Biochemist: The target is N-acetylmuramoyl-L-alanine amidase from Actinomadura.

Target sequence: MTRKDDKSVGPCVTERAALGNRLKADAALSIHADGASASGHGFHIIEPLSIGRNSEMVSGSAELGEALRNAYHEGTGIPYSNYLGKKAIDRRDDLGGLNMSTVPKVFIECGNMQNKGDADKLSSASFRQRIAESLAEGFQTYLG

Starting minibinder: RKKFFKMLRKVLNKLLQLKFGKIFDDGLDEDIYLYLLVSPEDKTIFMEVIDEDDDDNESFIFR

Predicted complex (target, then binder):
Amino acid sequence: MTRKDDKSVGPCVTERAALGNRLKADAALSIHADGASASGHGFHIIEPLSIGRNSEMVSGSAELGEALRNAYHEGTGIPYSNYLGKKAIDRRDDLGGLNMSTVPKVFIECGNMQNKGDADKLSSASFRQRIAESLAEGFQTYLG
Amino acid sequence: RKKFFKMLRKVLNKLLQLKFGKIFDDGLDEDIYLYLLVSPEDKTIFMEVIDEDDDDNESFIFR
């Protein structure tokens, strides 16, 4: 992914980070589903690594990530990813959406849609309700 | 504050059913996701359904 081409009018990672920064959000989350090999399963949280100027948000993001990981795991029963991260935590310094945030922010990959078990869960309306409840519980733990 | 997190649960569930649920059924559309900003001090939830291949993102603010 490069940003050298300014003819694009597609989504702006910079604008989304600036919105969270301008609103001074207490926490931010991007909710994704992953598309890995069929044998991969489980969820993971992606957290920022420090690039120098973002050290304060990195510490808050680690606390947010821990709260969300624990609540998601307990609330949904989806295991920690068997293909990325350690105990579902994957830390990276190469994502602009995390690097440009000044507020605590993580990504969650809710499960692997290429794995039948994960896909069946995420395709279930009742299971998505469990996902929503679990994520809200994680926010309540971190913010409450 | 308790009411804030009850509202967060409700709006997050609604969006996961309406937007993210349809995307999950189609498989590997990694370009579509839910962006969430939470601020209980300001009693604000901002949510945005993002489609990276399309300029037409949908934004929601709850107070």
């Amino acid at each position: 992914m490069t940003r050298k081409d300014d003819k694009s009018v597609g989504p702006c990672v910079t604008e989304r980070a600036a919105l969270g920064n301008r609103l001074k959000a207490d926490a931010a989350l991007s909710i994704h589903a992953d598309g890995a090999s069929a044998s991969g399963h489980g969820f993971h949280i992606i957290e920022p690594l420090s690039i120098g100027r973002n050290s304060e948000m990195v510490s808050g993001s680690a606390e947010l990530g821990e709260a969300l990981r624990n609540a998601y795991h307990e609330g949904t029963g989806i295991p920690y990813s068997n293909y990325l991260g350690k105990k579902a935590i994957d830390r990276r310094d190469d994502l602009g959406g995390l690097n440009m945030s000044t507020v605590p922010k993580v990504f969650i990959e809710c499960g692997n849609m290429q794995n039948k078990g994960d896909a069946d869960k995420l395709s279930s309306a009742s299971f998505r309700q469990r996902i929503a409840e679990s994520l809200a519980e994680g926010f309540q733990t971190y913010l409450g | 504050r308790k009411k804030f997190f009850k509202m967060l649960r409700k709006v997050l569930n609604k969006l996961l059913q309406l937007k993210f649920g349809k995307i999950f059924d189609d498989g590997l559309d990694e370009d579509i996701y839910l962006y969430l900003l939470v601020s209980p001090e300001d009693k604000t939830i901002f949510m945005e359904v993002i489609d990276e291949d399309d300029d037409d993102n949908e934004s929601f603010i709850f107070r």

Structural biologist: Every structure and effect here comes from comparing computed predictions, and none is measured.

Biochemist: The first candidate changes the binder's N to F at position 13 and D to S at 51. Is that a predicted upgrade?

Structural biologist: No, more of a sidegrade, so the start remains the working design. On the helix, F13 keeps the old contact with target Q129 and adds R128, though the binder sits differently. Neither residue at 51 holds a target contact.

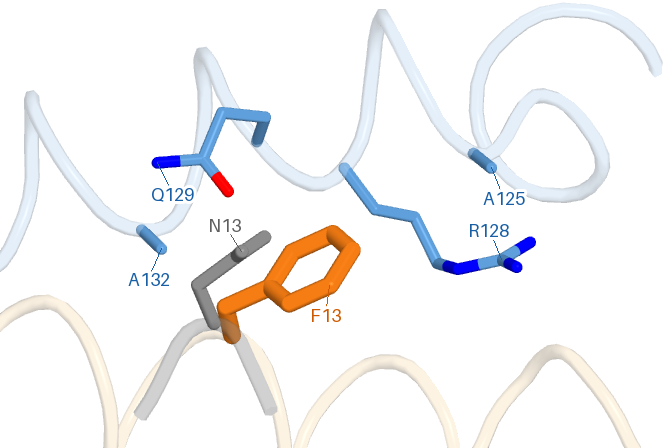
N to F at position 13, old side chain gray and new orange, with target A125, R128, Q129 and A132 in blue. Only one of the repeated predictions is pictured each time, with dashes for its possible hydrogen bonds; only those that persist from model to model count as bonds in the text.

Biochemist: Would S to A at position 59 be expected to bind less well?

Structural biologist: No, about as well, so it is left out. This third-strand position has no steady target contact either way, although the binder shifts and its D55 leaves target V9.

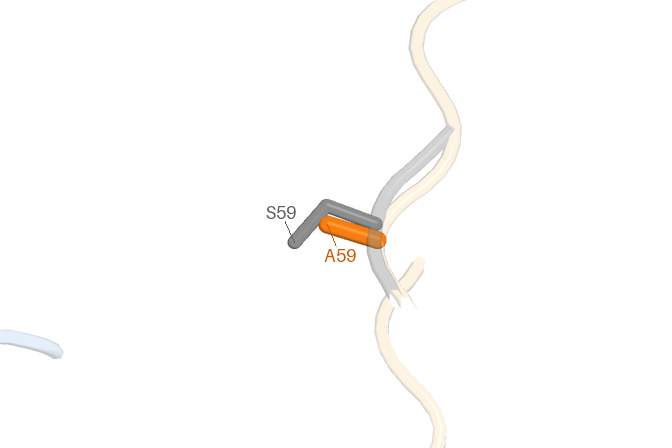
S to A at position 59, with no target residue close enough to draw.

Biochemist: Tell me whether R to Q at position 9, L to P at 12 and L to Y at 36 leave predicted binding better or worse.

Structural biologist: Worse, and no reliable placement emerges. Binder R9 lay against target A136, L12 against A132 and L135, and L36 against L29 and F139. Proline may disrupt the helix, but the mutations cannot be separated.

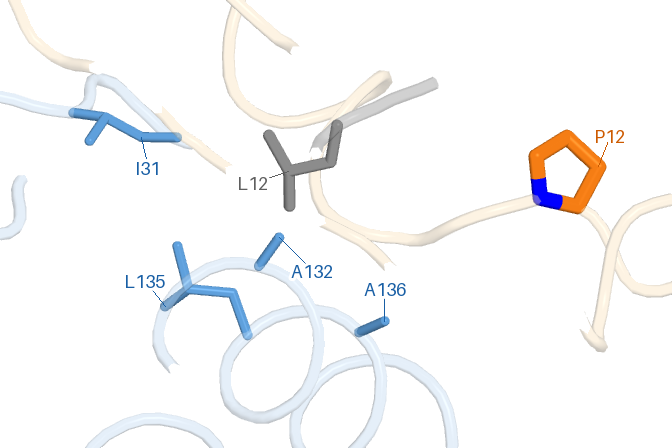
L to P at position 12, overlaid on the earlier pose, with target I31, A132, L135 and A136.

Biochemist: True or false: G to K at position 21 would favor binding in the model.

Structural biologist: False; it looks unaffected, and G21 stays. That helix glycine only grazes target R128, and lysine finds no steady partner. The binder shifts, trading some contacts for others.

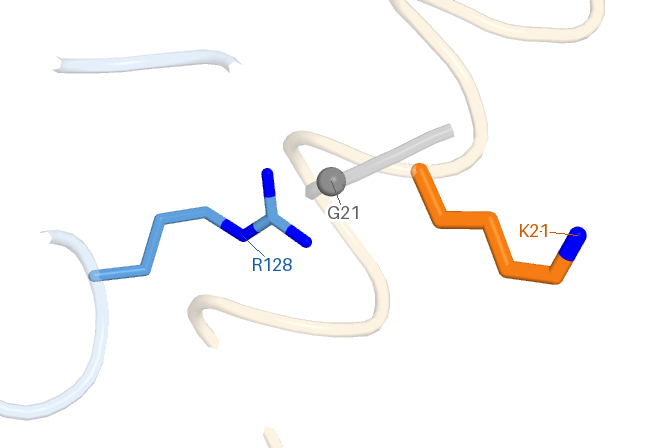
G to K at position 21, beside target R128.

Biochemist: With F to S at position 5, is the binder predicted to hold on as well as before?

Structural biologist: Yes, just as well, though F5 is retained. Serine gives up the ring's packing against target F139, Q140 and L143, merely brushing Q140. New contacts from binder F20 and I23 may compensate.

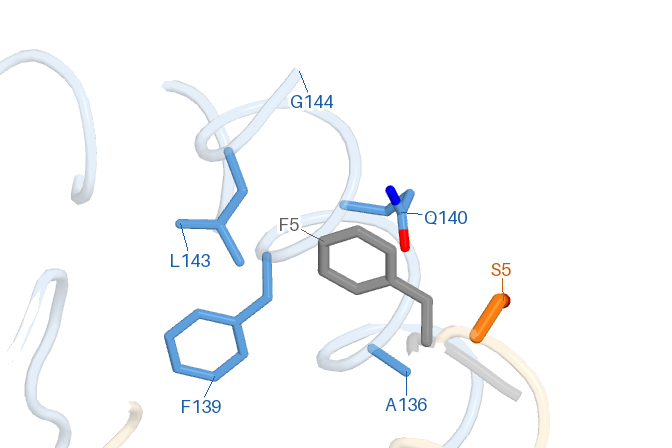
F to S at position 5, near target F139, Q140 and L143.

Biochemist: Are Q to K at position 17 and Y to F at 33 an upgrade?

Structural biologist: No, a predicted downgrade, with a different binding arrangement. Binder Q17 hydrogen-bonds to target R128 and the A125 backbone, whereas lysine hardly reaches the like-charged R128. Without its hydroxyl, F33 cannot keep the bond to target R16, and it also leaves H32. Either loss could matter.

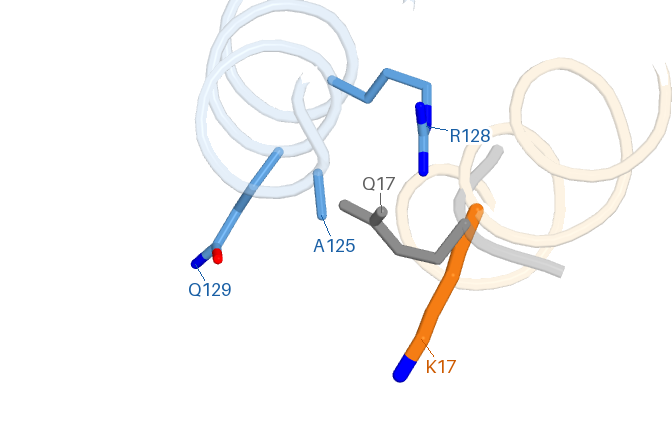
Q to K at position 17, with target A125, R128 and Q129.

Biochemist: Would F to L at position 5, L to D at 16 and F to R at 24 bind less well?

Structural biologist: Yes, the prediction is weaker and settles on no dependable pose. Binder L16 covered target I131 and A132, and F24 touched M113 and L122. Since position 5 tolerates serine, I suspect the charges placed on those hydrophobic surfaces.

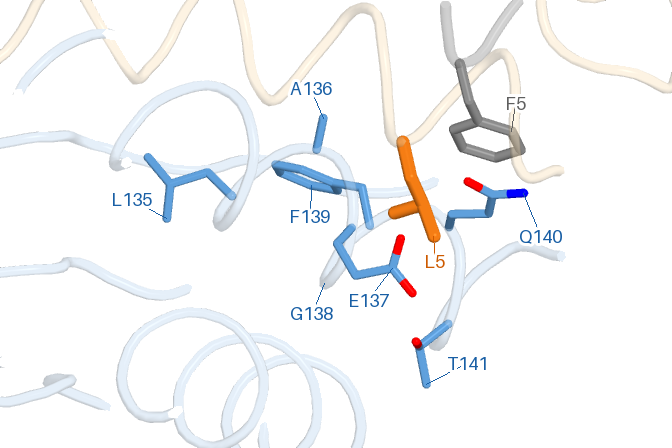
F to L at position 5, overlaid on the earlier pose, near target A136, F139 and Q140.

Biochemist: Better or worse: L to I at position 18, L to A at 34 and F to Y at 46?

Structural biologist: Better in the prediction, and this becomes the working design. Position 18 has no steady partner, A34 keeps its backbone pairing and packing with target I31, and Y46 still rests on target L19. These contacts don't explain the gain.

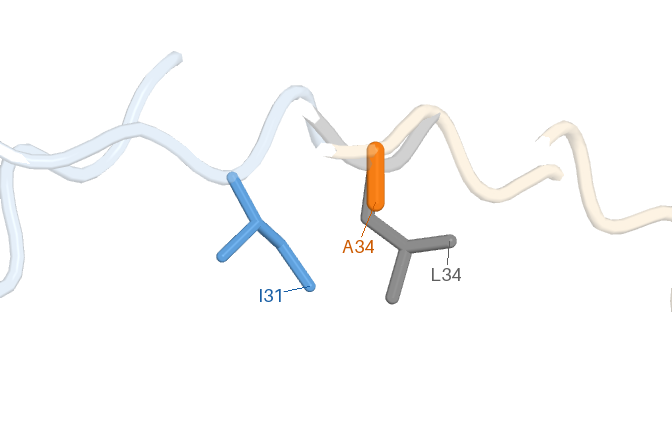
L to A at position 34, beside target I31.

Biochemist: True or false: L to F at position 8, F to I at 24 and P to W at 40 would favor binding.

Structural biologist: False; they are predicted to disfavor it. Binder F8 keeps target F139 but loses A136, and the smaller I24 keeps M113 but loses L122 and S123. W40 swaps packing on target D26 and L143 for a backbone bond to D26. Lost packing plausibly outweighs the gains.

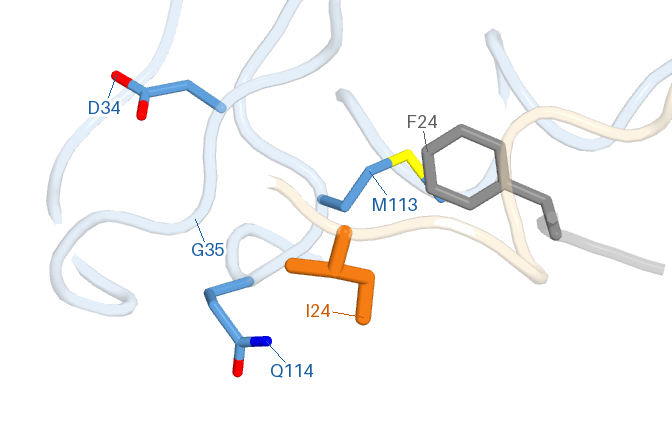
F to I at position 24, with the old binder overlaid on the new pose, near target M113 and Q114.

Biochemist: Does the binder hold on as well with L to P at position 15, F to W at 20 and E to D at 48?

Structural biologist: No, far less well in the model, with no credible placement. Proline may break the helix, tryptophan may crowd the spot where F20 met target I31, L122 and R128, and aspartate may be too short for E48's salt bridge to target R16.

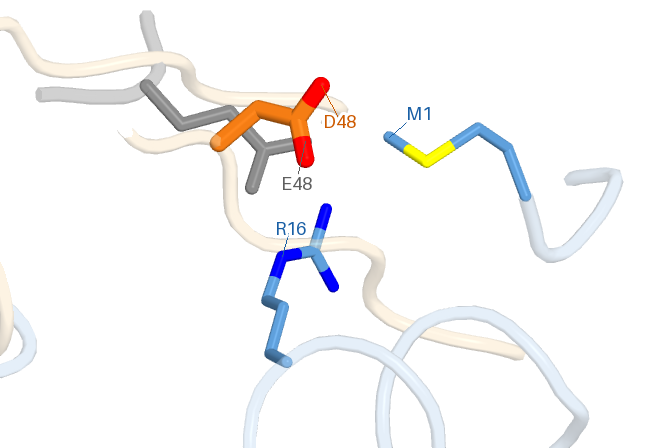
E to D at position 48, overlaid on the earlier pose, with target M1 and R16.

Biochemist: Is K to L at position 19 an upgrade?

Structural biologist: Yes, a large predicted upgrade, and it joins the working design. The lysine had no steady partner, while leucine nestles against target I31, probably extending the helix's hydrophobic face. Binder L28 also gains target M113, and E30 bonds to the G35 backbone.

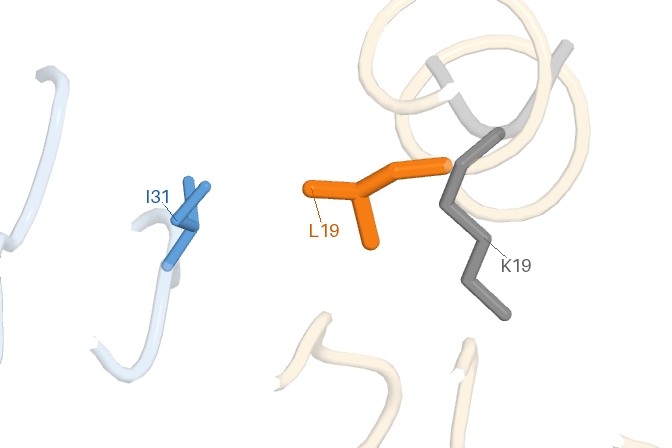
K to L at position 19, beside target I31.

Biochemist: Would L to D at position 19 with L to F at 28 bind less well?

Structural biologist: Yes, far less well, by prediction. The binder shifts, and D19 abandons target I31 to hydrogen-bond with S123, apparently a poor exchange for hydrophobic packing. In the loop, F28 loses target M113.

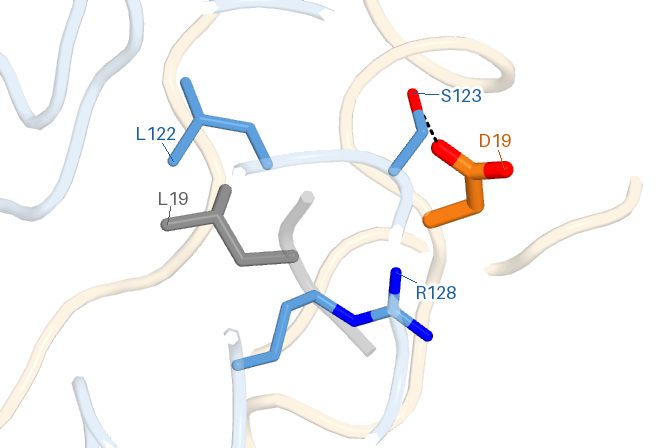
L to D at position 19, with the old binder overlaid on the new pose, near target L122, S123 and R128.

Biochemist: Tell me whether I to T at position 23 and Y to L at 46 make things better or worse.

Structural biologist: Predicted binding is much worse. The smaller, polar T23 loses isoleucine's contact with target M113, while L46 still touches target L19. Binder Q17 also loses its bond to target A125, so the damage may be spread out.

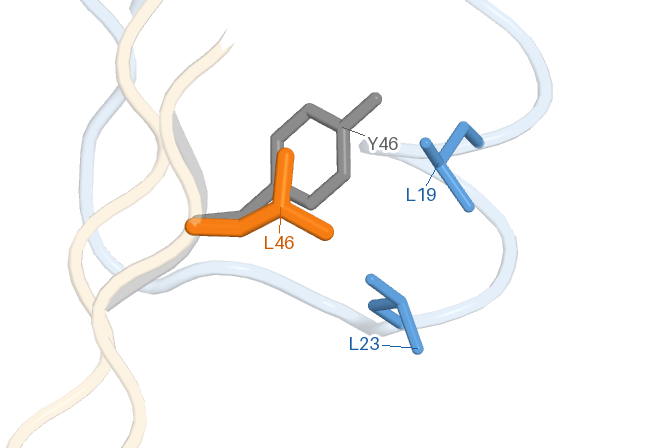
Y to L at position 46, with target L19 and L23.

Biochemist: True or false: A to G at position 34 and P to L at 40 would favor binding.

Structural biologist: True, in the prediction, and both enter the working design. G34 keeps the backbone pairing with target I31 but gives up side-chain packing, while binder L15 gains contact with I31, so perhaps glycine makes room for the helix. L40 replaces proline's packing with a backbone bond to target D26. Either could deserve the credit.

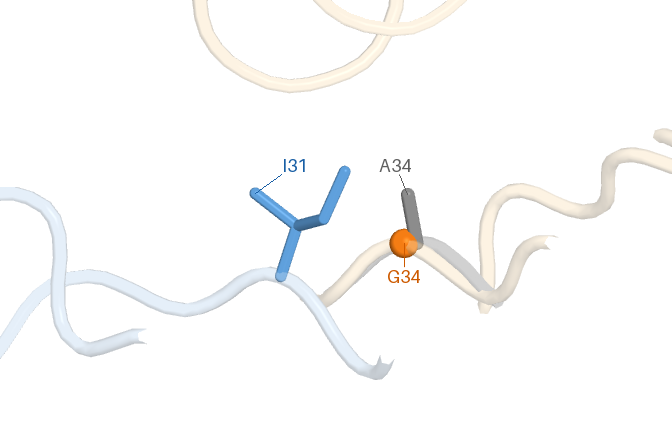
A to G at position 34, beside target I31.

Biochemist: Does it hold on as well with R to K at position 9, L to K at 19 and G to L at 34?

Structural biologist: No, the modelled hold is far weaker. Binder K9 loses arginine's hydrogen bond to target Q140. L34 packs against target I31, but binder positions 15, 16 and 19 all lose it. That fits the helix needing access to I31.

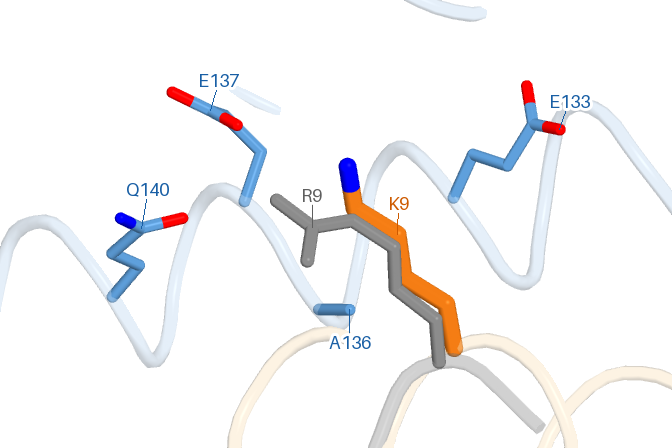
R to K at position 9, with target E133, A136, E137 and Q140.

Biochemist: Are F to L at position 5, L to F at 12 and Q to N at 17 an upgrade?

Structural biologist: No, a computed downgrade. Binder F12 reaches further, adding target L29, I31 and F139, but L5 loses L143, and the shorter N17 keeps the bond to R128 while losing A125. Wider contact at one position need not improve the whole.

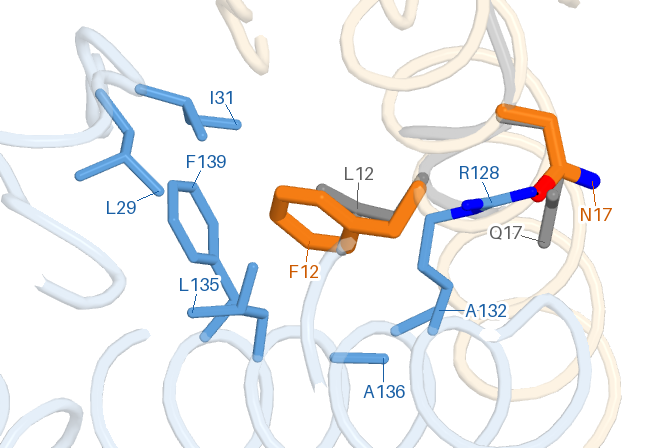
L to F at position 12 and Q to N at 17, with target L29, I31, R128 and F139.

Biochemist: Would L to G at position 28, Y to F at 35 and D to G at 42 bind less well?

Structural biologist: Yes, much less well in the prediction, and in another pose. Binder G28 loses target M113, and F35 loses tyrosine's hydrogen bond to the R16 backbone, touching target L19 instead. Position 42 stays peripheral, though the glycines may loosen the loops.

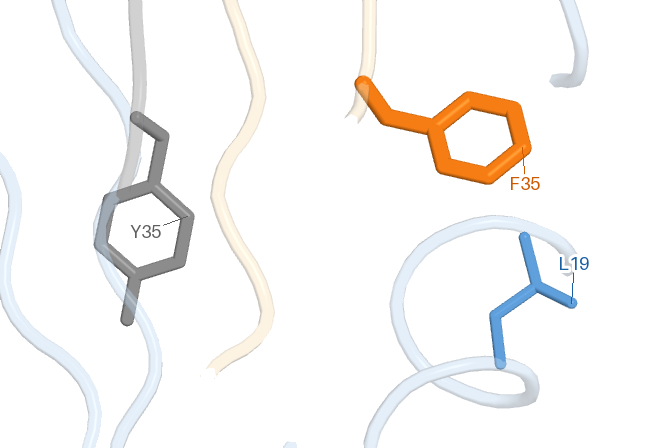
Y to F at position 35, with the old binder overlaid on the new pose, beside target L19.

Biochemist: Better or worse: L to F at position 28, E to K at 30 and E to R at 41?

Structural biologist: Neither; predicted binding is about equal, so the working design stands. Binder K30 turns a like-charge approach to target D34 into a salt bridge, F28 spreads over A33 to G35, and R41 stays marginal. Losing the bonds from binder E30 to target G35 and binder F20 to target R128 may offset this.

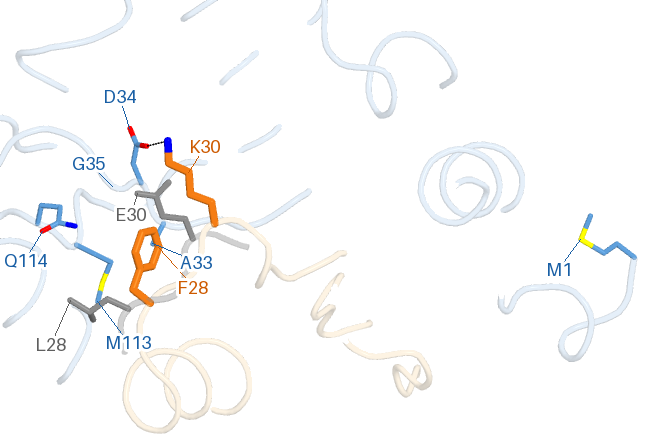
E to K at position 30 and L to F at 28, with target A33, D34, G35 and M113.

Biochemist: True or false: R to Y at position 9, Y to Q at 33 and S to T at 39 would favor binding.

Structural biologist: False; they are predicted to disfavor it strongly, and the binder sits differently. Y9 loses the bond to target Q140, Q33 leaves H32, and T39 loses serine's bonds to the target backbone at L23 and K24. No single cause is isolated.

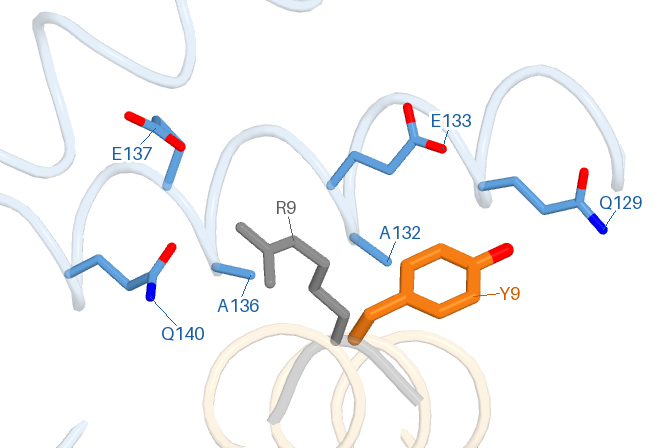
R to Y at position 9, with target Q129, A132, E133 and Q140.

Biochemist: Which design comes out best?

Structural biologist: The one carrying I18, L19, G34, L40 and Y46, predicted to bind far better than the start.

Final sequence: RKKFFKMLRKVLNKLLQILFGKIFDDGLDEDIYGYLLVSLEDKTIYMEVIDEDDDDNESFIFR

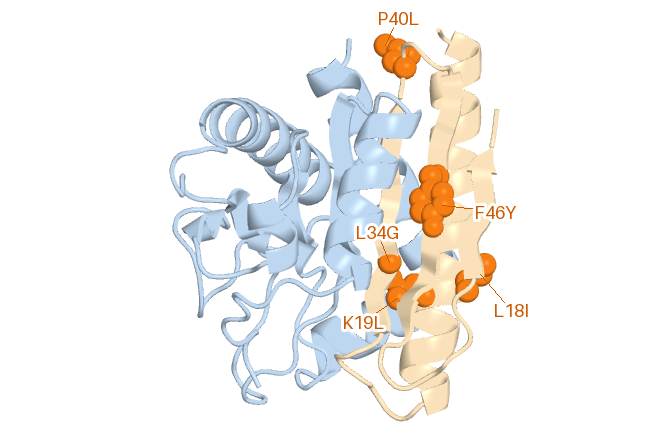
The final complex, target pale blue and binder pale orange, with side chains that differ from the start as orange spheres.

Biochemist: What does this target want from a binder?

Structural biologist: The predictions favor a hydrophobic helix face beside a strand that pairs with the target's own. Binder L8, L12 and L16 cover the target helix from I131 to F139, while F20, I23 and F24 cover the patch around M113 and L122. Leucine at 19, against target I31, is the only gain traced to a single mutation.

Binder positions 34, 36 and 38 bond through their backbones to target I31, L29, A27 and D26, and a small residue at 34 appears to suit. The favored polar contacts join binder R9 to target Q140, Q17 to A125 and R128, Y35 and E48 to R16, and S39 to the backbone at L23 and K24. Binder positions 5, 21 and 59 tolerate the single changes tried.

The predictions argue against helix prolines, charges at binder positions 16, 19 or 24, and shrinking the side chains at 17, 23 or 24, though most of that evidence comes from combined mutations.